# Reading a nanobody interface on Pcc1

The target is the transcription factor Pcc1 from Oxymonadida, or possibly one domain of it: MEITCDISVDTKNNEDAVILQRALSVDPDLFPQQSSRLLTTNNNQLLIHFRAISAKNLRVNVSGFMDLLALSLQALALADKMQ

The starting binder is a nanobody: QVQLVESGGGLVQAGGSLRLSCAASGSISSIAAMGWYRQAPGKQRDFLAVILEAGMTKYADSVKGRFTISRDNAKNTAYLQMNSLKVEDTAVYYCAAAIDYYSEPDYWGQGTQVTVSS

Computed backbone of the complex, before any changes:
């Protein structure tokens, strides 16, 4: 039994989508049988597909990802201010 | 309260390489971002590269593939590795730092001269 979640993040340009993909892909899935995530880019979007065996595992994976995403977006905003 | 000192500039032949360093000192616990810039005589200061505390980097299109920014957080030092140097890279190179994620860079170094001869 598999539960899925899809998240789409709009970015200013393709470069930012790729930067986010790289930053958020650093950690490997430790328990791929229980949950996993797949990150792809499409133009100015970062697309994240989550798979989990339970709602609890999905919530934990998505919640941890959202924390990392918030930090990465804050970093990207600061990088733009440095330009 | 924070001081930035650039080093590693000098004279180099076209096609050569240089590594610049920017050491931060003073009353600091961490530095959110460090960046490199350059200014040739009579021109506006150009952004080159930035590196964030966690390692995210961004580059100006003009230097992608030739320049690499890195940092050593334990030493509060940023580096700019410059390869395949061209005469048009001749400029004074400046380091800047932002101490948090909400400020613009408020701390600047004095600059170091890089001269590329053909």
């Amino acid at each position: 039994m598999e539960i899925t979640c899809d998240i789409s993040v709009d970015t200013k340009n393709n470069e930012d989508a790729v930067i986010l993909q790289r930053a958020l892909s650093v950690d490997p899935d430790l328990f791929p049988q229980q949950s996993s995530r797949l990150l792809t880019t499409n133009n100015n979007q970062l697309l994240i597909h989550f798979r989990a065996i339970s709602a609890k595992n999905l919530r934990v994976n998505v919640s941890g990802f959202m924390d990392l995403l918030a930090l990465s977006l804050q970093a990207l905003a600061l990088a733009d201010k440095m330009q | 309260q924070v001081q930035l000192v650039e080093s590693g500039g000098g004279l180099v032949q076209a096609g050569g390489s240089l590594r610049l360093s920017c050491a931060a000192s003073g009353s600091i616990s961490s530095i959110a971002a460090m960046g490199w810039y350059r200014q040739a005589p009579g021109k506006q200061r150009d952004f080159l590269a930035v590196i964030l505390e966690a390692g995210m980097t961004k580059y100006a299109d003009s230097v992608k593939g030739r320049f690499t920014i890195s940092r050593d957080n334990a030493k509060n030092t940023a580096y700019l590795q410059m390869n395949s140097l061209k005469v048009e890279d001749t400029a004074v190179y400046y380091c800047a730092a932002a101490i948090d994620y909400y400020s613009e860079p408020d701390y600047w170094g004095q600059g170091t001269q890089v001269t590329v001869s053909s």

Numbering runs sequentially along each chain, with no antibody scheme. Every structure and binding effect here is computed, and none is measured.

The site is mostly helical. The target offers a largely nonpolar surface around I19, A75, L76, L78, A79 and M82, bordered by charged residues such as E15, D16, D80 and K81. The nanobody meets it with its three CDR loops and some framework. Each mutant is built on the running best, initially the starting design, and compared with it.

## The CDR3 loop

Problem: If we make S103F, do we lose affinity?

Solution: Yes, predicted affinity falls sharply. The small serine only grazes target L78 and K81, and with phenylalanine no reliable binding pose emerges. The ring may be too bulky here.

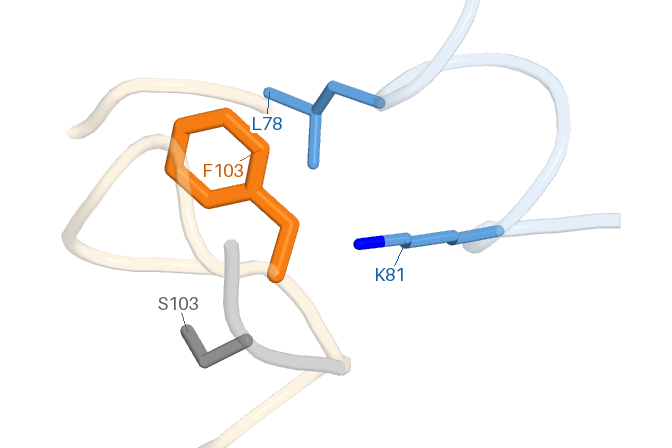
S103F near target L78 and K81, with the old side chain gray, the new one orange and target residues blue. Throughout, dashed lines are the polar contacts of just the one model drawn; the description keeps to bonds found in a majority of the models.

Problem: Could P105T cost the binder some of its grip?

Solution: No, the modelled grip stays about the same. Threonine gives up proline's packing on target M82, while a backbone hydrogen bond to target K81 passes from binder Y102 to S103. The proline contact seems dispensable, but without a gain, P105 stays.

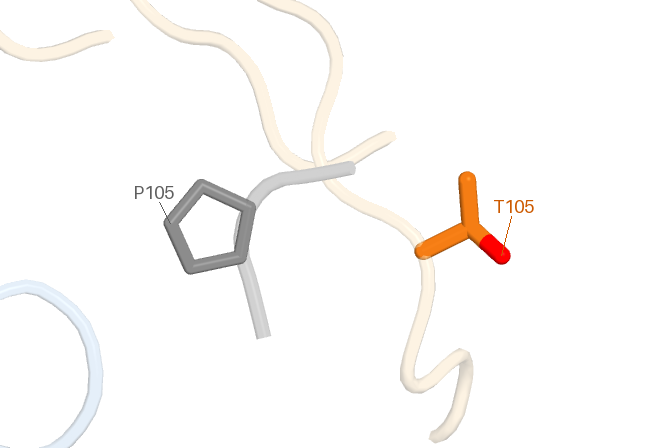
P105T, with the old binder laid onto the new pose and no target residue near enough to draw.

Problem: Imagine a binder that differs from the running best only by D100P, Y101W and P105G. How would its affinity compare?

Solution: Predicted affinity is much lower, and the pose becomes uncertain. Y101 had rested against target Q74, A75 and L78. Enlarging it while moving a proline within CDR3 may distort the loop, though no single mutation can be blamed.

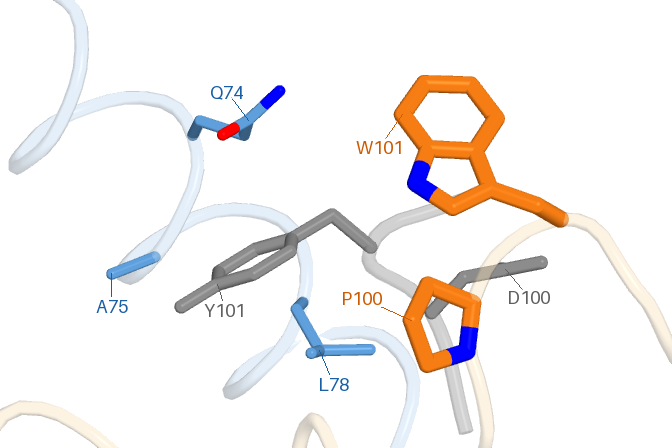
Y101W and D100P on the earlier pose, beside target Q74, A75 and L78.

## Across the CDR loops

Problem: Evaluate L52R, Y101F and P105L: better binder, worse binder, or equivalent?

Solution: A far worse binder, by prediction, with no dependable pose. L52 in CDR2 had covered target A75, L78 and A79, which offer arginine no countercharge. That is a plausible cause, but the two CDR3 changes may contribute.

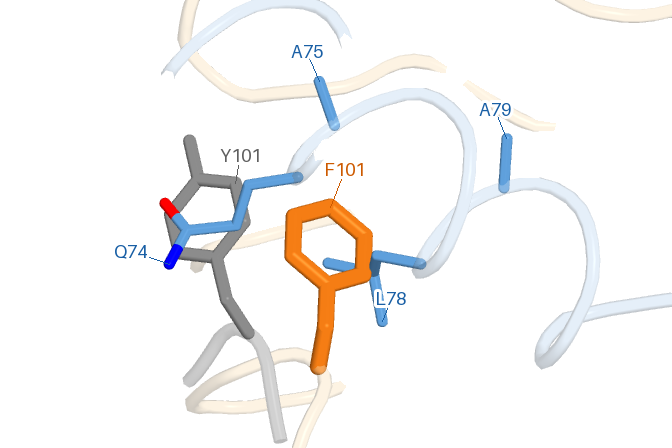
Y101F on the earlier pose, with target Q74, A75, L78 and A79.

Problem: What's the binding outcome of A33V, L52S and Y101I?

Solution: A large predicted reduction, again without a settled pose. All three original residues lay against target L78. Serine offers less nonpolar surface, while valine and isoleucine branch near the backbone, so the combination probably fits that leucine poorly.

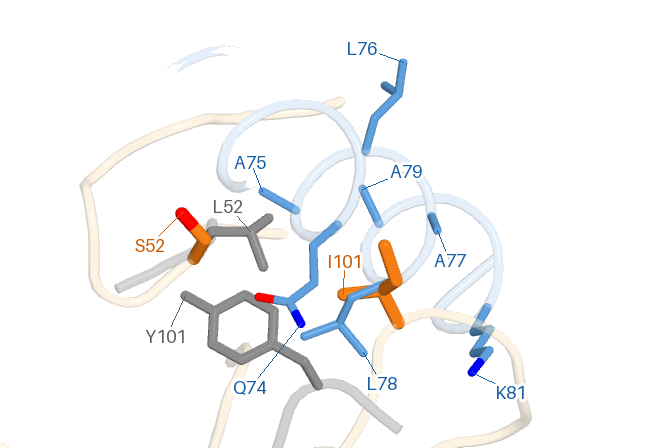
Y101I and L52S on the earlier pose, along target Q74 to A79 and K81.

Problem: For binding, is E104G an upgrade or a downgrade?

Solution: A predicted upgrade. The CDR3 glutamate had no lasting target contact, whereas glycine brushes target L78, K81 and M82. Binder A98 now packs against target M82, although binder Y102 loses its hydrogen bonds to target Q74 and K81. Removing the charged side chain may let the loop settle closer. E104G joins the running best.

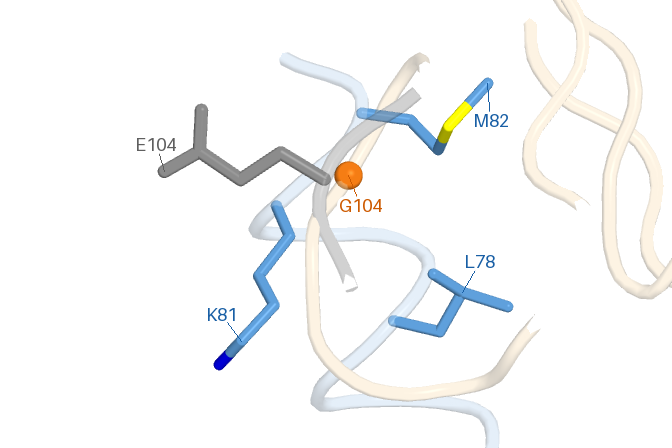
E104G beside target L78, K81 and M82.

Problem: If we make G35M, L52Y and D100Y, do we lose affinity?

Solution: Yes, computed affinity drops steeply, and no convincing pose remains. G35 had lightly touched target M82, while L52 and D100 lay by target L78. Three larger side chains probably crowd this helix.

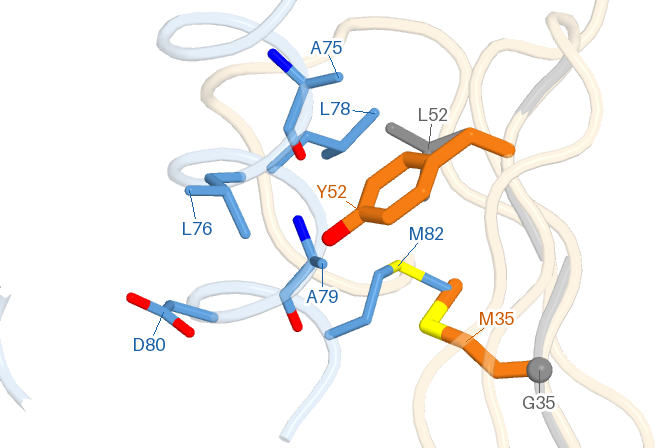
L52Y and G35M on the earlier pose, with target A75, L78, A79 and M82.

## CDR2 and its neighbours

Problem: Could K58Y loosen the binder's hold?

Solution: Yes, the predicted hold loosens. Lysine formed salt bridges with target D16 and D80, despite the like-charged target K12 nearby. Tyrosine keeps only the packing on target I19. Binder Y102 regains its hydrogen bond to target Q74, but that apparently cannot replace the charge pairs. K58 stays.

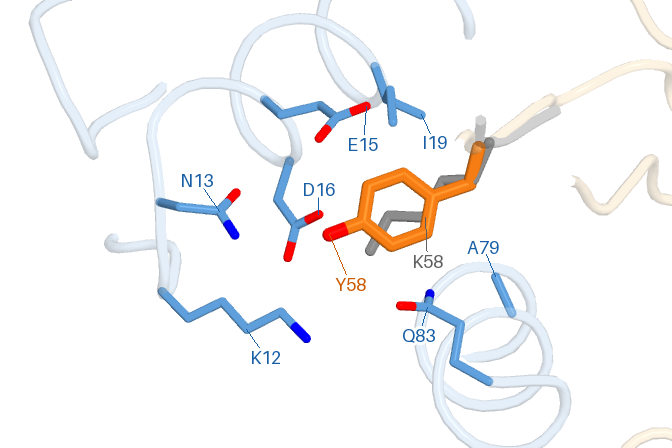
K58Y near target K12, D16 and I19.

Problem: Picture the running best with A33G, A54L and S103D. How would its affinity compare?

Solution: Predicted affinity is higher. Where alanine made no consistent contact, L54 reaches target L71 and S72. G33 eases off target L78 and M82, and D103, like the serine, only skims target K81. Binder E53, M56 and A98 gain packing on target L71, A23 and L78, respectively. Broader coverage may explain the gain, but credit belongs to the set, and all three carry forward.

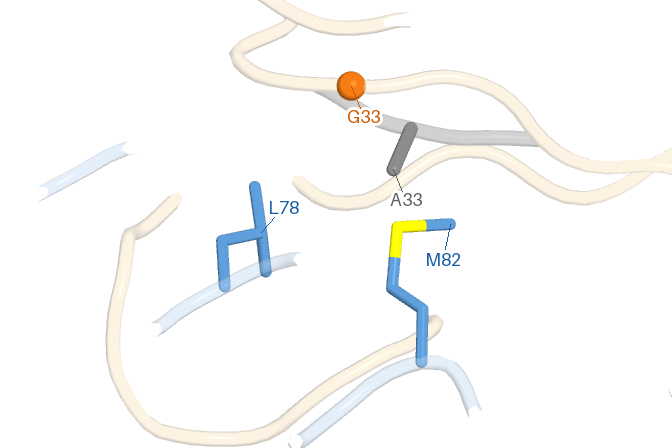
A33G beside target L78 and M82.

Problem: Evaluate A32L, L52V and Y102D: better, worse, or equivalent?

Solution: Better, as modelled. V52 keeps leucine's contacts with target A75, L78 and A79, and position 32 still only grazes target L78. Binder D102 and Y101 both gain backbone hydrogen bonds with target K81, while binder E53 loses its packing on target L71. Aspartate may also suit the lysine's positive charge, although no salt bridge appears. All three are kept, their separate effects unknown.

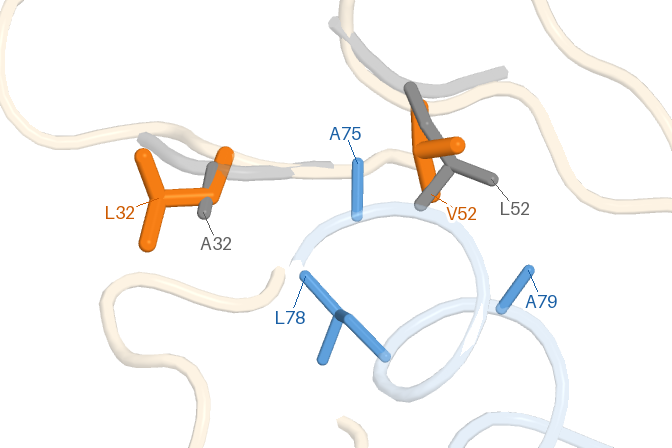
L52V and A32L with target A75, L78 and A79.

Problem: What happens to binding with V50I, Y101D and P105R?

Solution: A severe predicted reduction, leaving no trustworthy pose. V50 had packed against target A79 and M82, Y101 against target Q74 and L78, and P105 against target M82. Putting two charges on this largely nonpolar surface is a likely cost.

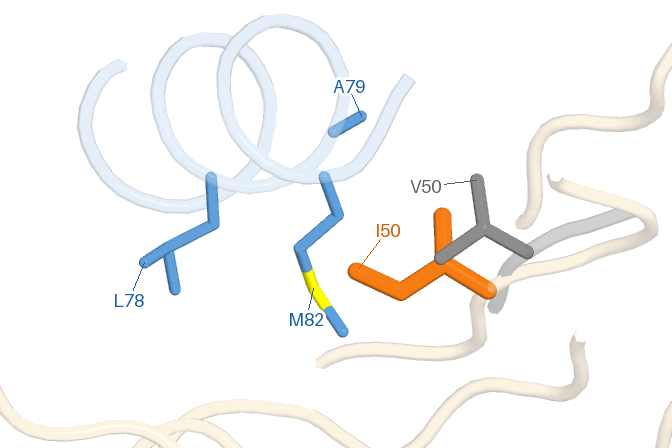
V50I near target L78, A79 and M82.

Problem: Is M56Y an upgrade or a downgrade?

Solution: A predicted downgrade. Tyrosine retains methionine's contacts with target I19, A23, S72, A75 and L76, and adds a hydrogen bond to target S72. Binder K58 and Y101 gain contacts too, so the contacts do not explain the loss. Flexible methionine may simply fit better than a rigid ring, and it stays.

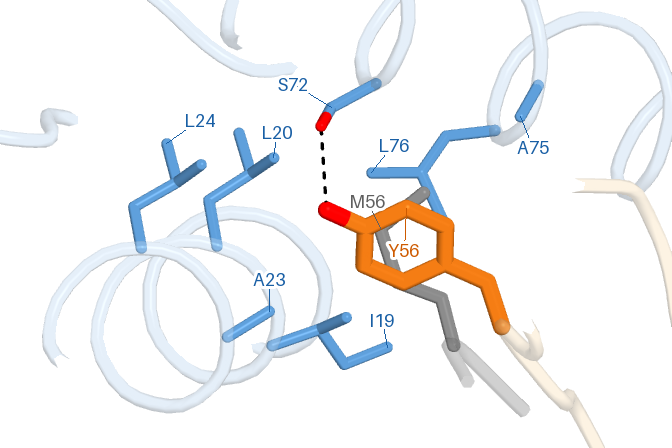
M56Y among target I19, A23, S72, A75 and L76.

## Around target L78 and M82

Problem: If we make V50I, D100E and Y101A, do we lose affinity?

Solution: Yes, predicted affinity falls. I50 and E100 keep their predecessors' contacts, but A101 loses tyrosine's packing on target Q74 and L78 and its backbone hydrogen bond to target K81. Binder F47 also comes off target M82. The missing ring is the likeliest cause, though it is not tested alone.

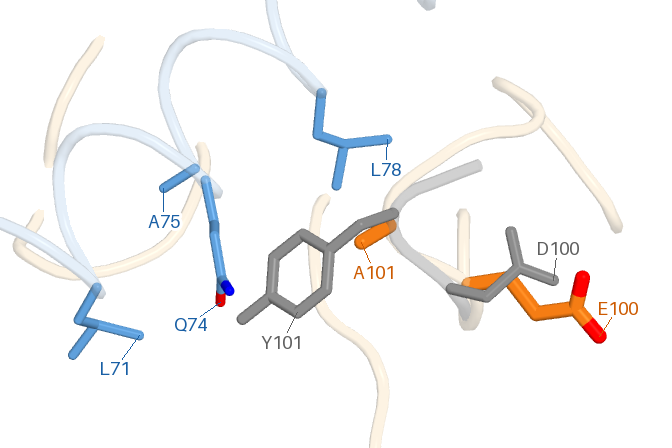
Y101A and D100E with target L71, Q74, A75 and L78.

Problem: Could L32F cost the binder some grip?

Solution: No, the computed grip is roughly unchanged. Both side chains merely brush target L78, suggesting that this CDR1 position is peripheral. L32 remains.

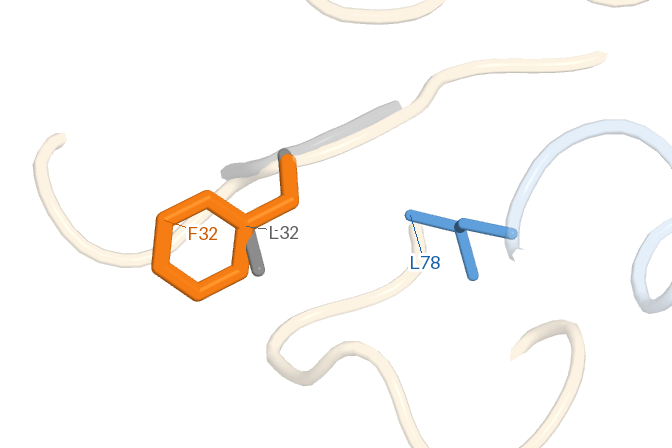
L32F beside target L78.

Problem: Imagine changing only L32A, L54G and A98F. How would affinity compare?

Solution: Predicted affinity is far lower, with no clear pose. Glycine removes the side chain that covered target L71 and S72, while phenylalanine adds bulk where A98 nestled against target L78 and M82. Either could hurt, and the reversal at 32 cannot be excluded.

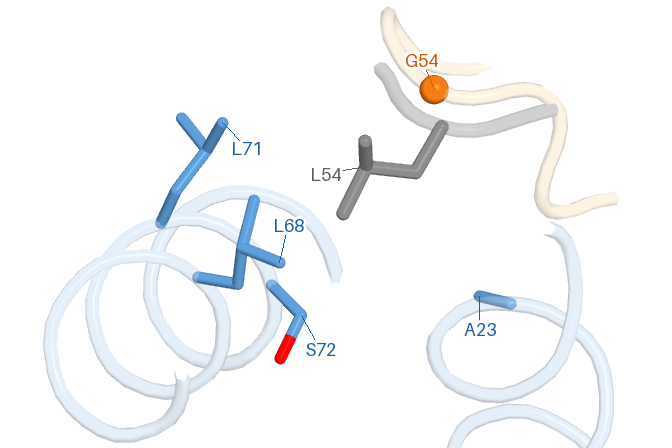
L54G on the earlier pose, with target A23, L68, L71 and S72.

Problem: Evaluate V52A, A96D and D100R: better, worse, or equivalent?

Solution: Far worse, by prediction, and the pose shifts. A52 loses valine's packing on target A75, L78 and A79, and R100 makes no stable contact. Binder Y37 loses its hydrogen bond to the target M82 backbone. D96 gains a salt bridge with target K81 and packs on target L78, but the new contacts apparently cannot repay the disruption.

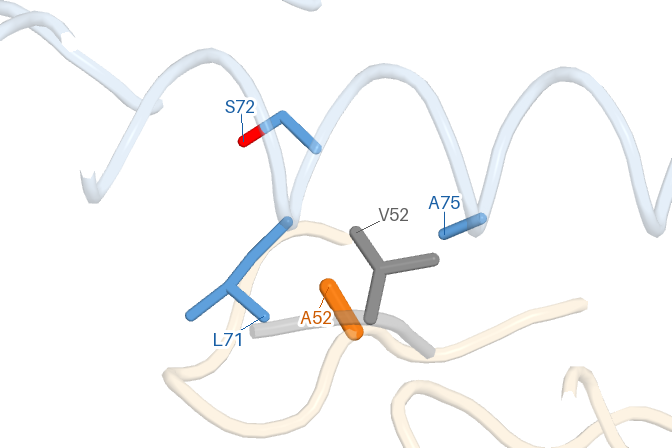
V52A with target L71, S72 and A75, the old binder laid onto the new pose.

Problem: What's the binding outcome of G35D?

Solution: A large predicted reduction. Glycine lightly touched target M82, and aspartate holds no steady contact. That small loss hardly explains the result. Since G35M also appeared in a much weaker mutant, there may be little room for a side chain here.

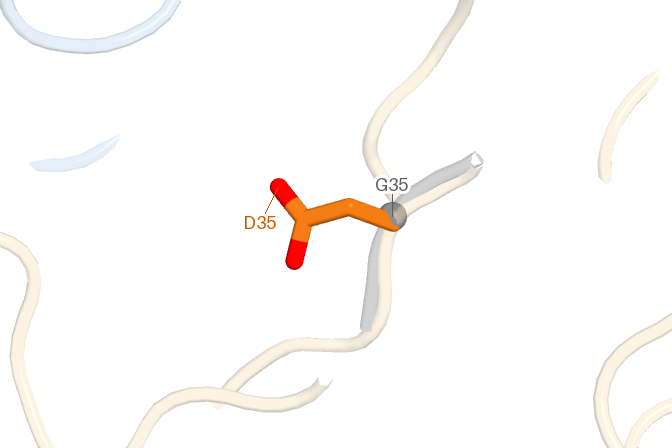
G35D, with the old binder laid onto the new pose and no target residue within drawing range.

## The whole interface

The overall best carries A32L, A33G, L52V, A54L, Y102D, S103D and E104G. It is predicted to bind far better than the start, with a confidently modelled interface.

Its sequence is: QVQLVESGGGLVQAGGSLRLSCAASGSISSILGMGWYRQAPGKQRDFLAVIVELGMTKYADSVKGRFTISRDNAKNTAYLQMNSLKVEDTAVYYCAAAIDYDDGPDYWGQGTQVTVSS

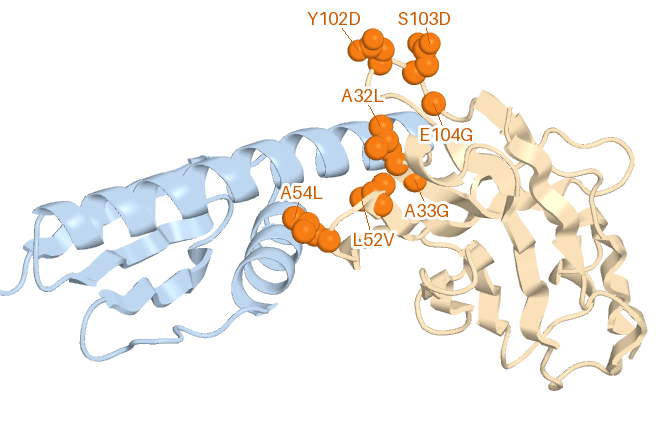
The final complex, with the target pale blue, the binder pale orange and side chains that differ from the start as orange spheres.

The predictions favor compact nonpolar residues against target A75, L78, A79 and M82, supplied by binder V50, V52 and A98. Framework F47 also covers target M82, and Y37 hydrogen bonds to its backbone. Binder L54 extends the coverage to target L71 and S72, and flexible M56 spans target I19, A23 and L76.

At the edges, the favored design pairs binder K58 with target D16 and D80, and binder K64 with target E15. In CDR3, it lays Y101 over target Q74 and L78, forms backbone hydrogen bonds from positions 101 and 102 to target K81, and has glycine at 104.

The predictions argue against aspartate at binder position 35, phenylalanine at 103, and tyrosine at 56 or 58. Less certainly, because these changes come in groups, they discourage replacing Y101, enlarging A98, or putting a charged, aromatic or very small residue at 52.